# Fitting a minibinder to a GXWXG domain

This site on a GXWXG domain-containing protein from Dikarya mixes oily methionines and leucines with charged and polar side chains. A binder must cover nonpolar surface while accommodating neighbors that prefer water. Here the candidate is a 77-residue helical minibinder.

Target sequence: MTEATEQQHPLPSTSSRGPHKAFLSLTERDGTVPEPEIAAVFSELAPITDPSFMFGEWTGGSFENDHPSHAQLKSLNWAGKTFRSEDDVDPMVVYDAEGKRTWLEMMGNARLREVKLFGKSSISMVYDKHPIIDQFRYVTDDLVAGAMDMKPSMNGRVYYFYLKRNSPKKL

Starting binder: MTEAQLEQRQNEALFAYRIFLSWLQSLADVAASGSPEAPRKVREMSRTIRRFGKALLPQLRDVARAEREVARQRAAQ

Backbone model:
Amino acid sequence: MTEATEQQHPLPSTSSRGPHKAFLSLTERDGTVPEPEIAAVFSELAPITDPSFMFGEWTGGSFENDHPSHAQLKSLNWAGKTFRSEDDVDPMVVYDAEGKRTWLEMMGNARLREVKLFGKSSISMVYDKHPIIDQFRYVTDDLVAGAMDMKPSMNGRVYYFYLKRNSPKKL
Amino acid sequence: MTEAQLEQRQNEALFAYRIFLSWLQSLADVAASGSPEAPRKVREMSRTIRRFGKALLPQLRDVARAEREVARQRAAQ
């Protein structure tokens, strides 16, 4: 077995400064972020090809728009997601009454697979119990963009979100 | 609003409703499991299902409003 000595980021041509800076700007915007604007930026983001990039705890964020998933996630006190391995993912983690991250067991478990969605293949999360696939795209080493594919079809409407890596090294 | 946009809203509500029904089934399964943790889990699940259902209600009302709007637009043609 040869020891790997270097980690690689997504391809430089697709991780150019334009689309990841544009996505970051959208996550920081005060006020409404229309879905078509997010979709345009998401379409240019680089894929994630190594599932181990996703491992760890991530805090979820969403955009101010009229997508009903935003209100639904707020009602559940959504915290984010936890990825322990390719086959062991808690796709819905919520804050309990004491503010502690807790797996929402009713949403079940999930797995990571490379799936072609939204025009590109990228590491995606496939729910075990529900007809939902969330595709992830690279923004920074600690930020990914997400797009939800679901049944029944939303006729092109997509729930976009983002995940920020929780960092145990920070303080 | 177009008829395609209305169908989109209806499908969003159906999606949420299917999750709600799945959670009711999960509650029943836990209640029947005989697990020592079942009573605690049932209480926690019930609270969560109720919160989700309360958030679902305004979504259903928005769909009904959109249905009336499309009907008015068609009548005005």
């Amino acid at each position: 077995m040869t020891e790997a000595t270097e980690q690689q980021h997504p391809l430089p041509s697709t991780s150019s400064r334009g689309p990841h800076k544009a996505f970051l700007s959208l996550t920081e915007r005060d006020g409404t972020v229309p879905e078509p604007e997010i979709a345009a930026v998401f379409s240019e983001l680089a894929p994630i090809t190594d599932p181990s990039f996703m491992f760890g705890e991530w805090t979820g964020g969403s955009f101010e728009n009229d997508h009903p998933s935003h209100a639904q996630l707020k009602s559940l006190n959504w915290a984010g997601k936890t990825f322990r391995s390719e086959d062991d993912v808690d796709p819905m983690v919520v804050y309990d009454a004491e503010g502690k991250r807790t797996w929402l067991e009713m949403m079940g478990n999930a797995r990571l697979r490379e799936v072609k969605l939204f025009g590109k293949s990228s590491i995606s999360m496939v729910y075990d119990k529900h007809p939902i696939i969330d595709q992830f795209r690279y923004v920074t080493d600690d930020l990914v963009a997400g797009a939800m594919d679901m049944k029944p079809s939303m006729n092109g409407r997509v729930y976009y979100f983002y995940l920020k890596r929780n960092s145990p090294k920070k303080l | 609003m177009t008829e395609a946009q209305l169908e989109q809203r209806q499908n969003e509500a159906l999606f949420a409703y299917r999750i709600f029904l799945s959670w009711l089934q999960s509650l029943a399964d836990v209640a029947a499991s005989g697990s020592p943790e079942a009573p605690r889990k049932v209480r926690e699940m019930s609270r969560t299902i109720r919160r989700f259902g309360k958030a679902l209600l305004p979504q259903l009302r928005d769909v009904a409003r959109a249905e009336r709007e499309v009907a008015r637009q068609r009548a005005a043609q």

Nothing here has been assayed; all structures and effects on binding are model predictions. Substitutions are always in the binder, and each variant is compared with the baseline, the best design so far.

## 1. E12K

Problem: What does reversing a charge in helix 1 with E12K do?

Solution: Predicted binding is far weaker. Glu12 forms a salt bridge with target Arg157 and rests against target Pro68 and Met154. With lysine, the model cannot place the binder reliably, plausibly because attraction to the arginine becomes repulsion. Glu12 stays.

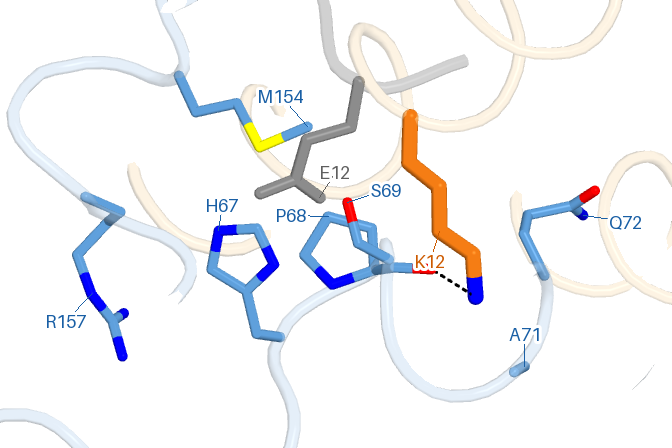
E12K, with the old side chain gray, the new one orange, and target residues including Pro68, Met154 and Arg157 blue. These views use one predicted model apiece and draw its polar contacts as dashes; the discussion ignores those that don't recur across predictions.

## 2. Q8E, N11G, S26D

Problem: How do Q8E, N11G and S26D, all in helix 1, fare together?

Solution: The variant comes out ahead in the prediction and becomes the baseline. Ser26 only grazes target Lys129, whereas Asp26 forms a salt bridge with it. Position 8 trades target Met154 and Arg157 for Gly156 and a backbone hydrogen bond to Ser153. Gly11 gives up asparagine's packing on target Pro152 and its hydrogen bond to Ser153. The new charge pair may explain the gain, but no substitution is tested alone.

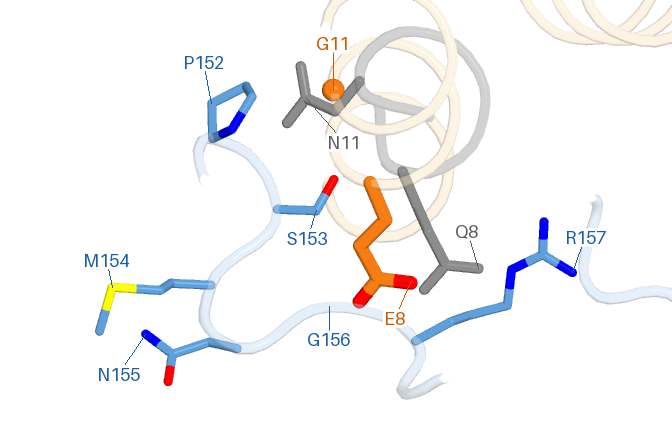
Q8E and N11G beside the target loop from Pro152 to Arg157.

## 3. R65A

Problem: What follows when R65A removes a charge from helix 2?

Solution: Predicted affinity is essentially unchanged. Neither arginine nor alanine makes lasting contact with the target here, and the baseline stands.

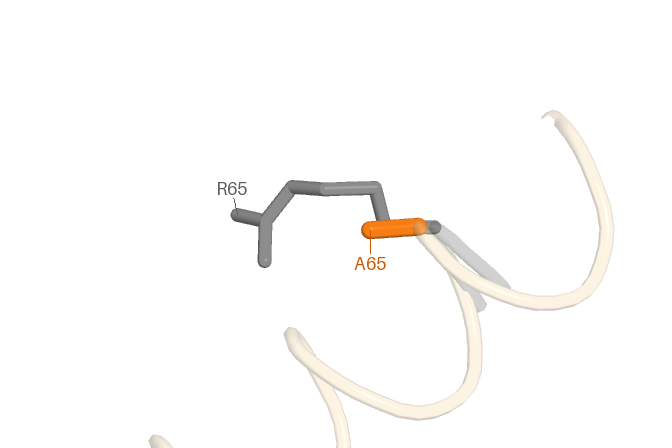
R65A, with no target residue near enough to show.

## 4. F15I, I19Q, D26N

Problem: How does the calculation treat F15I, I19Q and D26N in helix 1?

Solution: They are strongly disfavored and are dropped. In the baseline, Phe15 lies against target Ile132 and Met150, Ile19 meets target His130, and Asp26 pairs with target Lys129. The variant has no dependable bound structure. Losing an aromatic ring, a nonpolar side chain and a charge could each contribute.

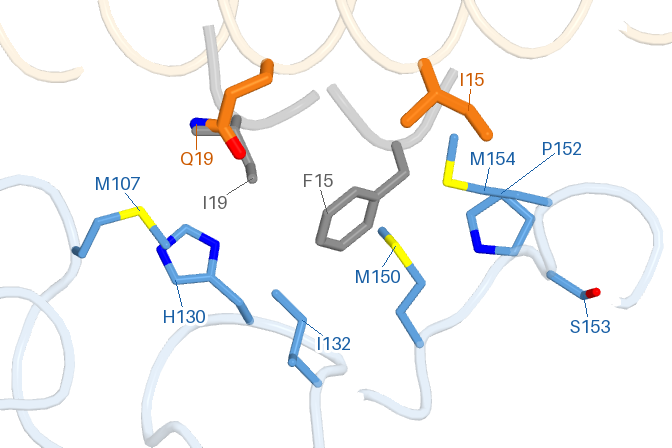
F15I and I19Q near target His130, Ile132 and Met150.

## 5. E12I, D26T, F52L

Problem: What happens with E12I and D26T in helix 1, plus F52L in helix 2?

Solution: Predicted affinity falls sharply, so the baseline holds. The acids that pair with target Arg157 and Lys129 both disappear, along with the ring that covers target Gln72 and Leu76. The binder's placement becomes uncertain, so blaming the lost salt bridges is only an inference.

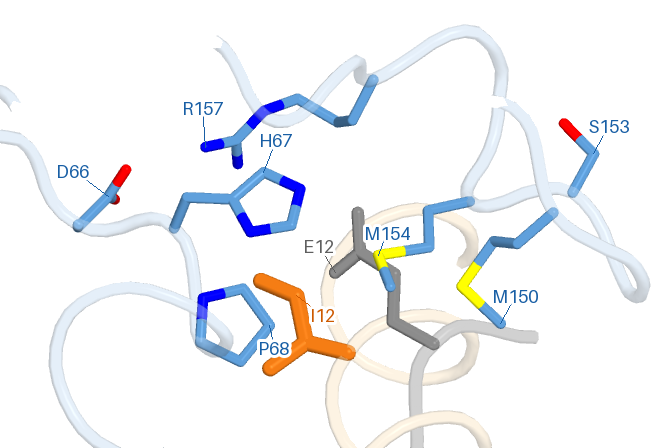
E12I among target Pro68, Met150, Met154 and Arg157.

## 6. L14Y

Problem: Does adding a ring to helix 1 through L14Y matter?

Solution: Predicted binding stays about level. Tyr14 settles against target Pro152, which Leu14 only brushes. Aromatic rings often pack well on proline, yet this contact brings no evident benefit, and Leu14 remains.

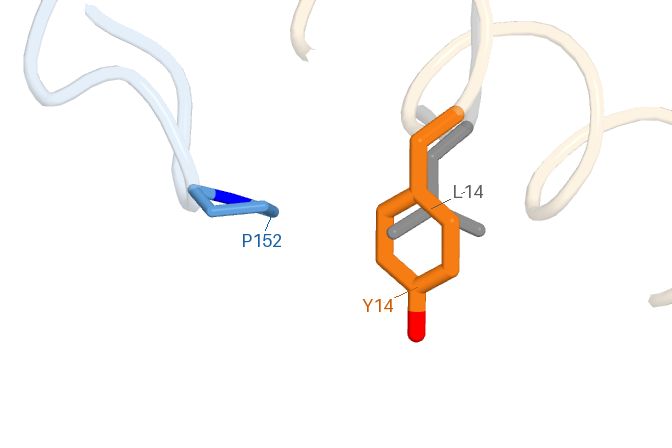
L14Y next to target Pro152.

## 7. S35G

Problem: What is the effect of S35G in the binder's loop?

Solution: The calculation shows no real preference. Glycine allows more backbone freedom, but neither residue engages the target steadily. Ser35 is retained.

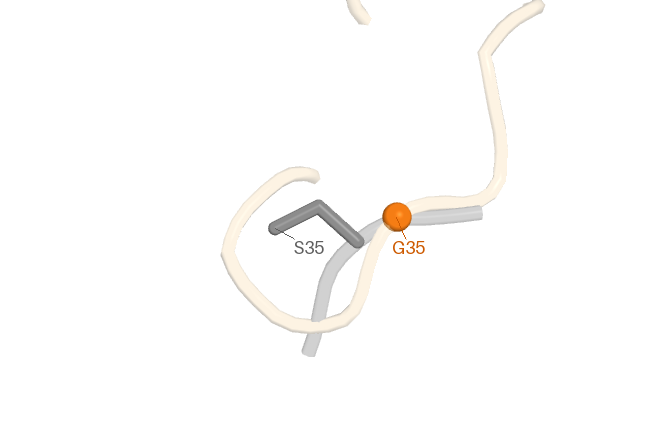
S35G, with no target residue within drawing range.

## 8. E8T, F52T, L56D

Problem: Where does E8T in helix 1, with F52T and L56D in helix 2, leave the design?

Solution: It comes out behind in the prediction and is set aside. Thr8 shifts from target Ser153 and Gly156 to Met154 and Arg157. Asp56 gains a hydrogen bond to target Gln72 while binder Gln59 loses one. Thr52 scarcely reaches target Gln72 and Leu76, which Phe52 covers, so lost packing may outweigh the new contacts.

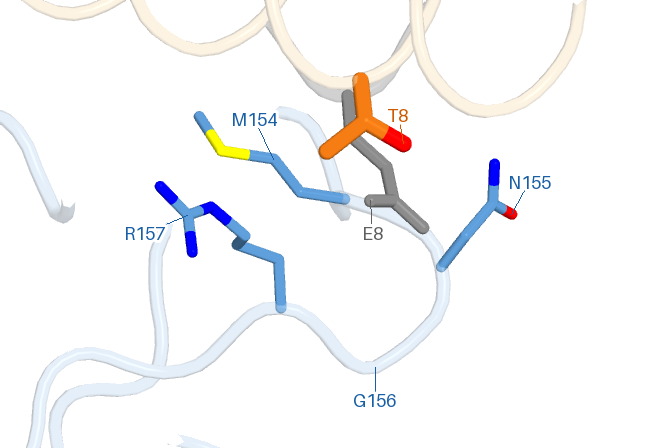
E8T alongside target Met154, Asn155, Gly156 and Arg157.

## 9. A55V

Problem: How does enlarging a helix 2 side chain with A55V turn out?

Solution: It is computed to be favorable and joins the baseline. Ala55 only skims target Ala71, Gln72 and Ser75, while Val55 packs against the first two. Its extra methyl groups probably fill spare room beside this target helix. As the sole substitution, it earns the credit.

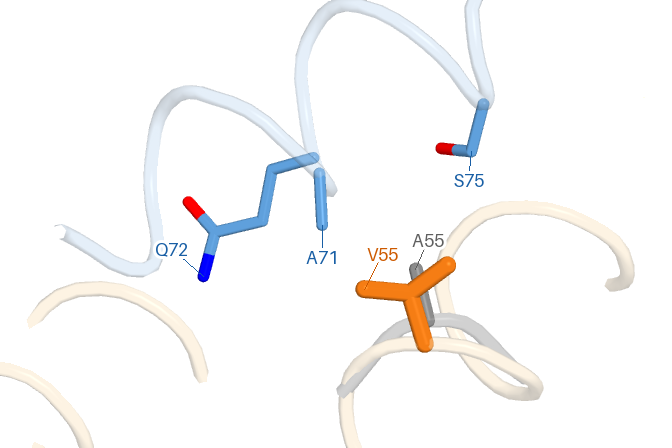
A55V facing target Ala71, Gln72 and Ser75.

## 10. R18N, A38S, R61K

Problem: What comes of R18N in helix 1, with A38S and R61K in helix 2?

Solution: The prediction hardly moves, and none is kept. Asn18 loses arginine's glancing contact with target Pro152, while positions 38 and 61 have no persistent partner on the target before or after.

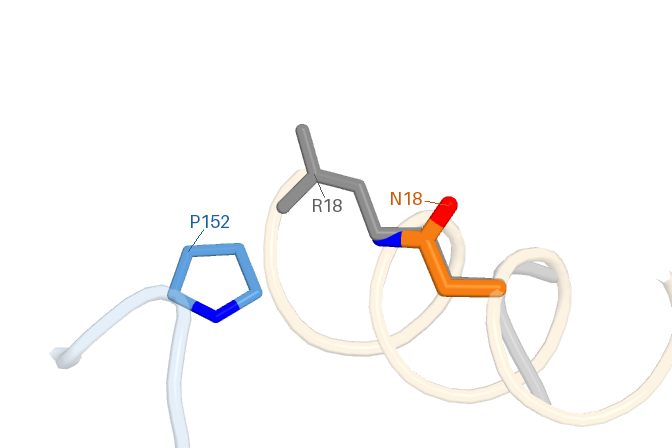
R18N near target Pro152.

## 11. R43K

Problem: Does exchanging basic residues in helix 2 with R43K make a difference?

Solution: Predicted affinity is much the same. The charge is preserved and neither side chain holds onto the target. The baseline keeps Arg43.

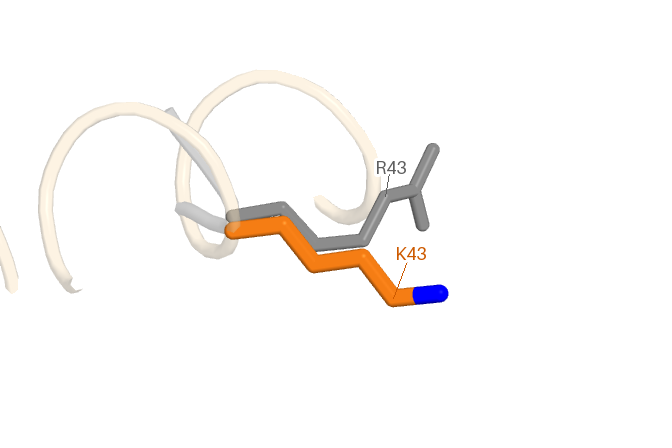
R43K, with no target residue close enough to appear.

## 12. F15L, I49V, F52L

Problem: How do F15L in helix 1 and I49V and F52L in helix 2 perform?

Solution: Predicted binding is weaker, and the baseline stands. Leu15 keeps target Ile132 and Met150 and adds Pro131, and Val49 still meets target Met106. Leu52 retains target Gln72 but loses Leu76. Smaller side chains may fill the interface less completely, though their separate effects are unknown.

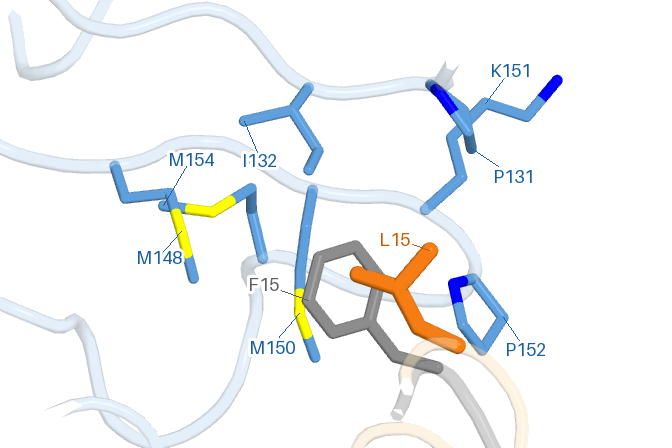
F15L with target Pro131, Ile132 and Met150.

## 13. R9E

Problem: What does the charge reversal R9E do in helix 1?

Solution: It is computed to be unfavorable, so Arg9 stays. Arg9 packs against target Arg157 despite their like charges, whereas Glu9 finds no steady partner. Binder Glu8 gains a salt bridge to that arginine, but binder Gln59 loses its packing on target Pro68. The lost packing may matter more than the improved charge pairing.

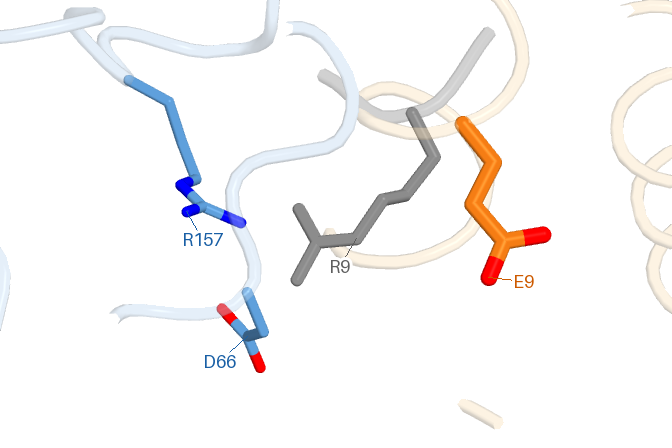
R9E near target Asp66 and Arg157.

## 14. G11F, F15R, W23L

Problem: What results from combining G11F, F15R and W23L in helix 1?

Solution: The variant comes out far behind in the prediction and is discarded. Trp23 normally nestles among target Leu76, Leu104, Met106 and Met107 and hydrogen-bonds to the Met106 backbone, which a leucine side chain cannot do. Arg15 would bring charge toward target Ile132 and Met150, and Phe11 might crowd target Pro152. Without a trustworthy pose, all three explanations remain tentative.

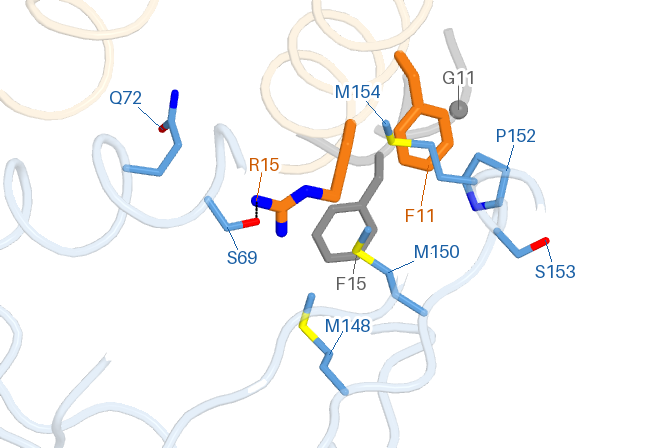
F15R and G11F near target Met150, Pro152 and Met154.

## 15. G11A, F15L, F52H

Problem: How does the design respond to G11A and F15L in helix 1, with F52H in helix 2?

Solution: Predicted affinity falls steeply, leaving the baseline in place. Ala11 gains packing on target Pro152 and Met154, and Leu15 contacts the same residues as in variant 12. However, the more polar His52 lets go of target Gln72 and Leu76, and binder Glu12 loses its salt bridge to target Arg157. These losses plausibly dominate, though no single substitution can be blamed.

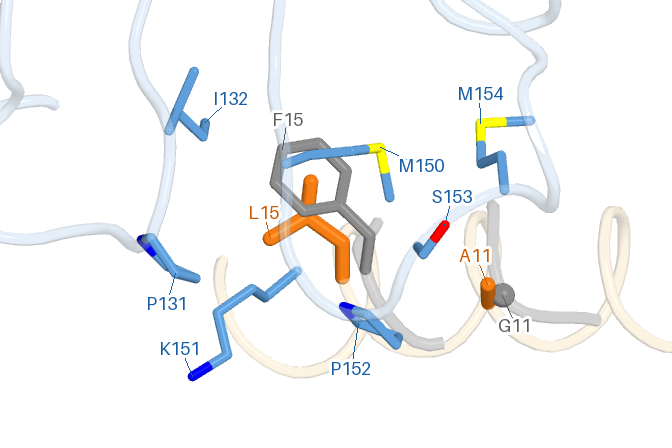
F15L and G11A beside target Ile132, Met150, Pro152 and Met154.

## 16. K41R, I49V, R51I

Problem: What do K41R, I49V and R51I do together in helix 2?

Solution: They are disfavored by the calculation and are not adopted. Arg41 preserves the salt bridge to target Glu105, and Val49 still touches target Met106. Ile51 replaces a hydrogen bond to the backbone of target Ser75 with packing, and binder Phe52 slips off target Leu76. Either loss could contribute.

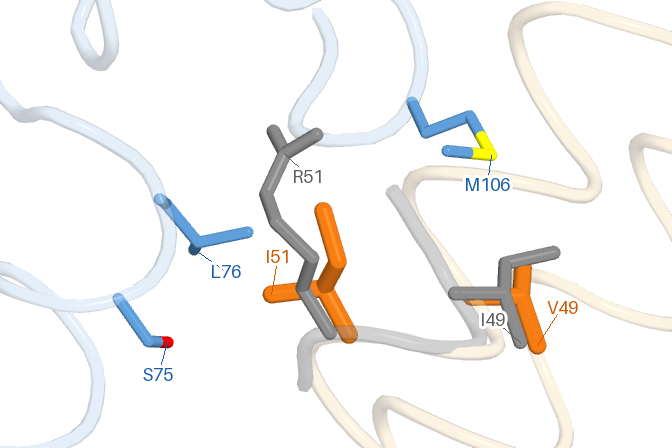
R51I and I49V with target Ser75, Leu76 and Met106.

## What this target wants

The best design in the predictions is variant 9, which carries Q8E, N11G, S26D and A55V.

Final binder: MTEAQLEERQGEALFAYRIFLSWLQDLADVAASGSPEAPRKVREMSRTIRRFGKVLLPQLRDVARAEREVARQRAAQ

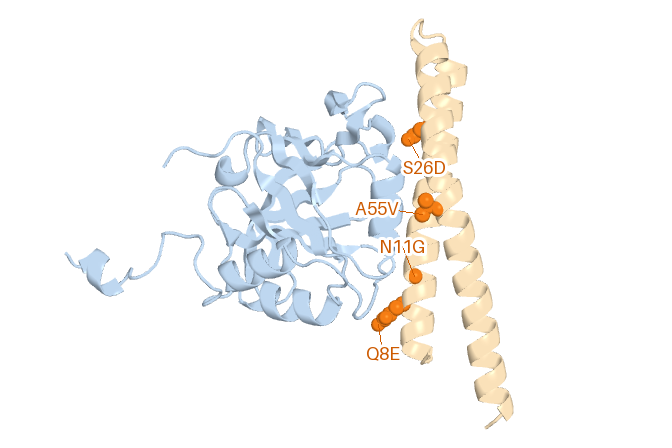
The final complex, with the target pale blue, the binder pale orange, and side chains that differ from the start as orange spheres.

The predictions favor large nonpolar side chains at the heart of the interface: Phe15 on target Ile132 and Met150, Trp23 in the patch around target Met106, and Phe52 on target Gln72 and Leu76. Every variant replacing one of them does worse, although each also carries other substitutions. Binder Met45, Thr48 and Ile49 add packing on target Met106, and valine suits position 55 better than alanine.

Around these, the favored design pairs Glu12 with target Arg157, Asp26 with target Lys129, and Lys41 with target Glu105, while Arg51 and Gln59 hydrogen-bond to target Ser75 and Gln72, respectively. The calculations argue against reversing the charge at binder position 9 or 12, and against making the aromatic anchors smaller or more polar. The substitutions tried at positions with little target contact leave predicted binding about where it is when made without other changes, with A55V the exception, probably because valine reaches room that alanine leaves empty.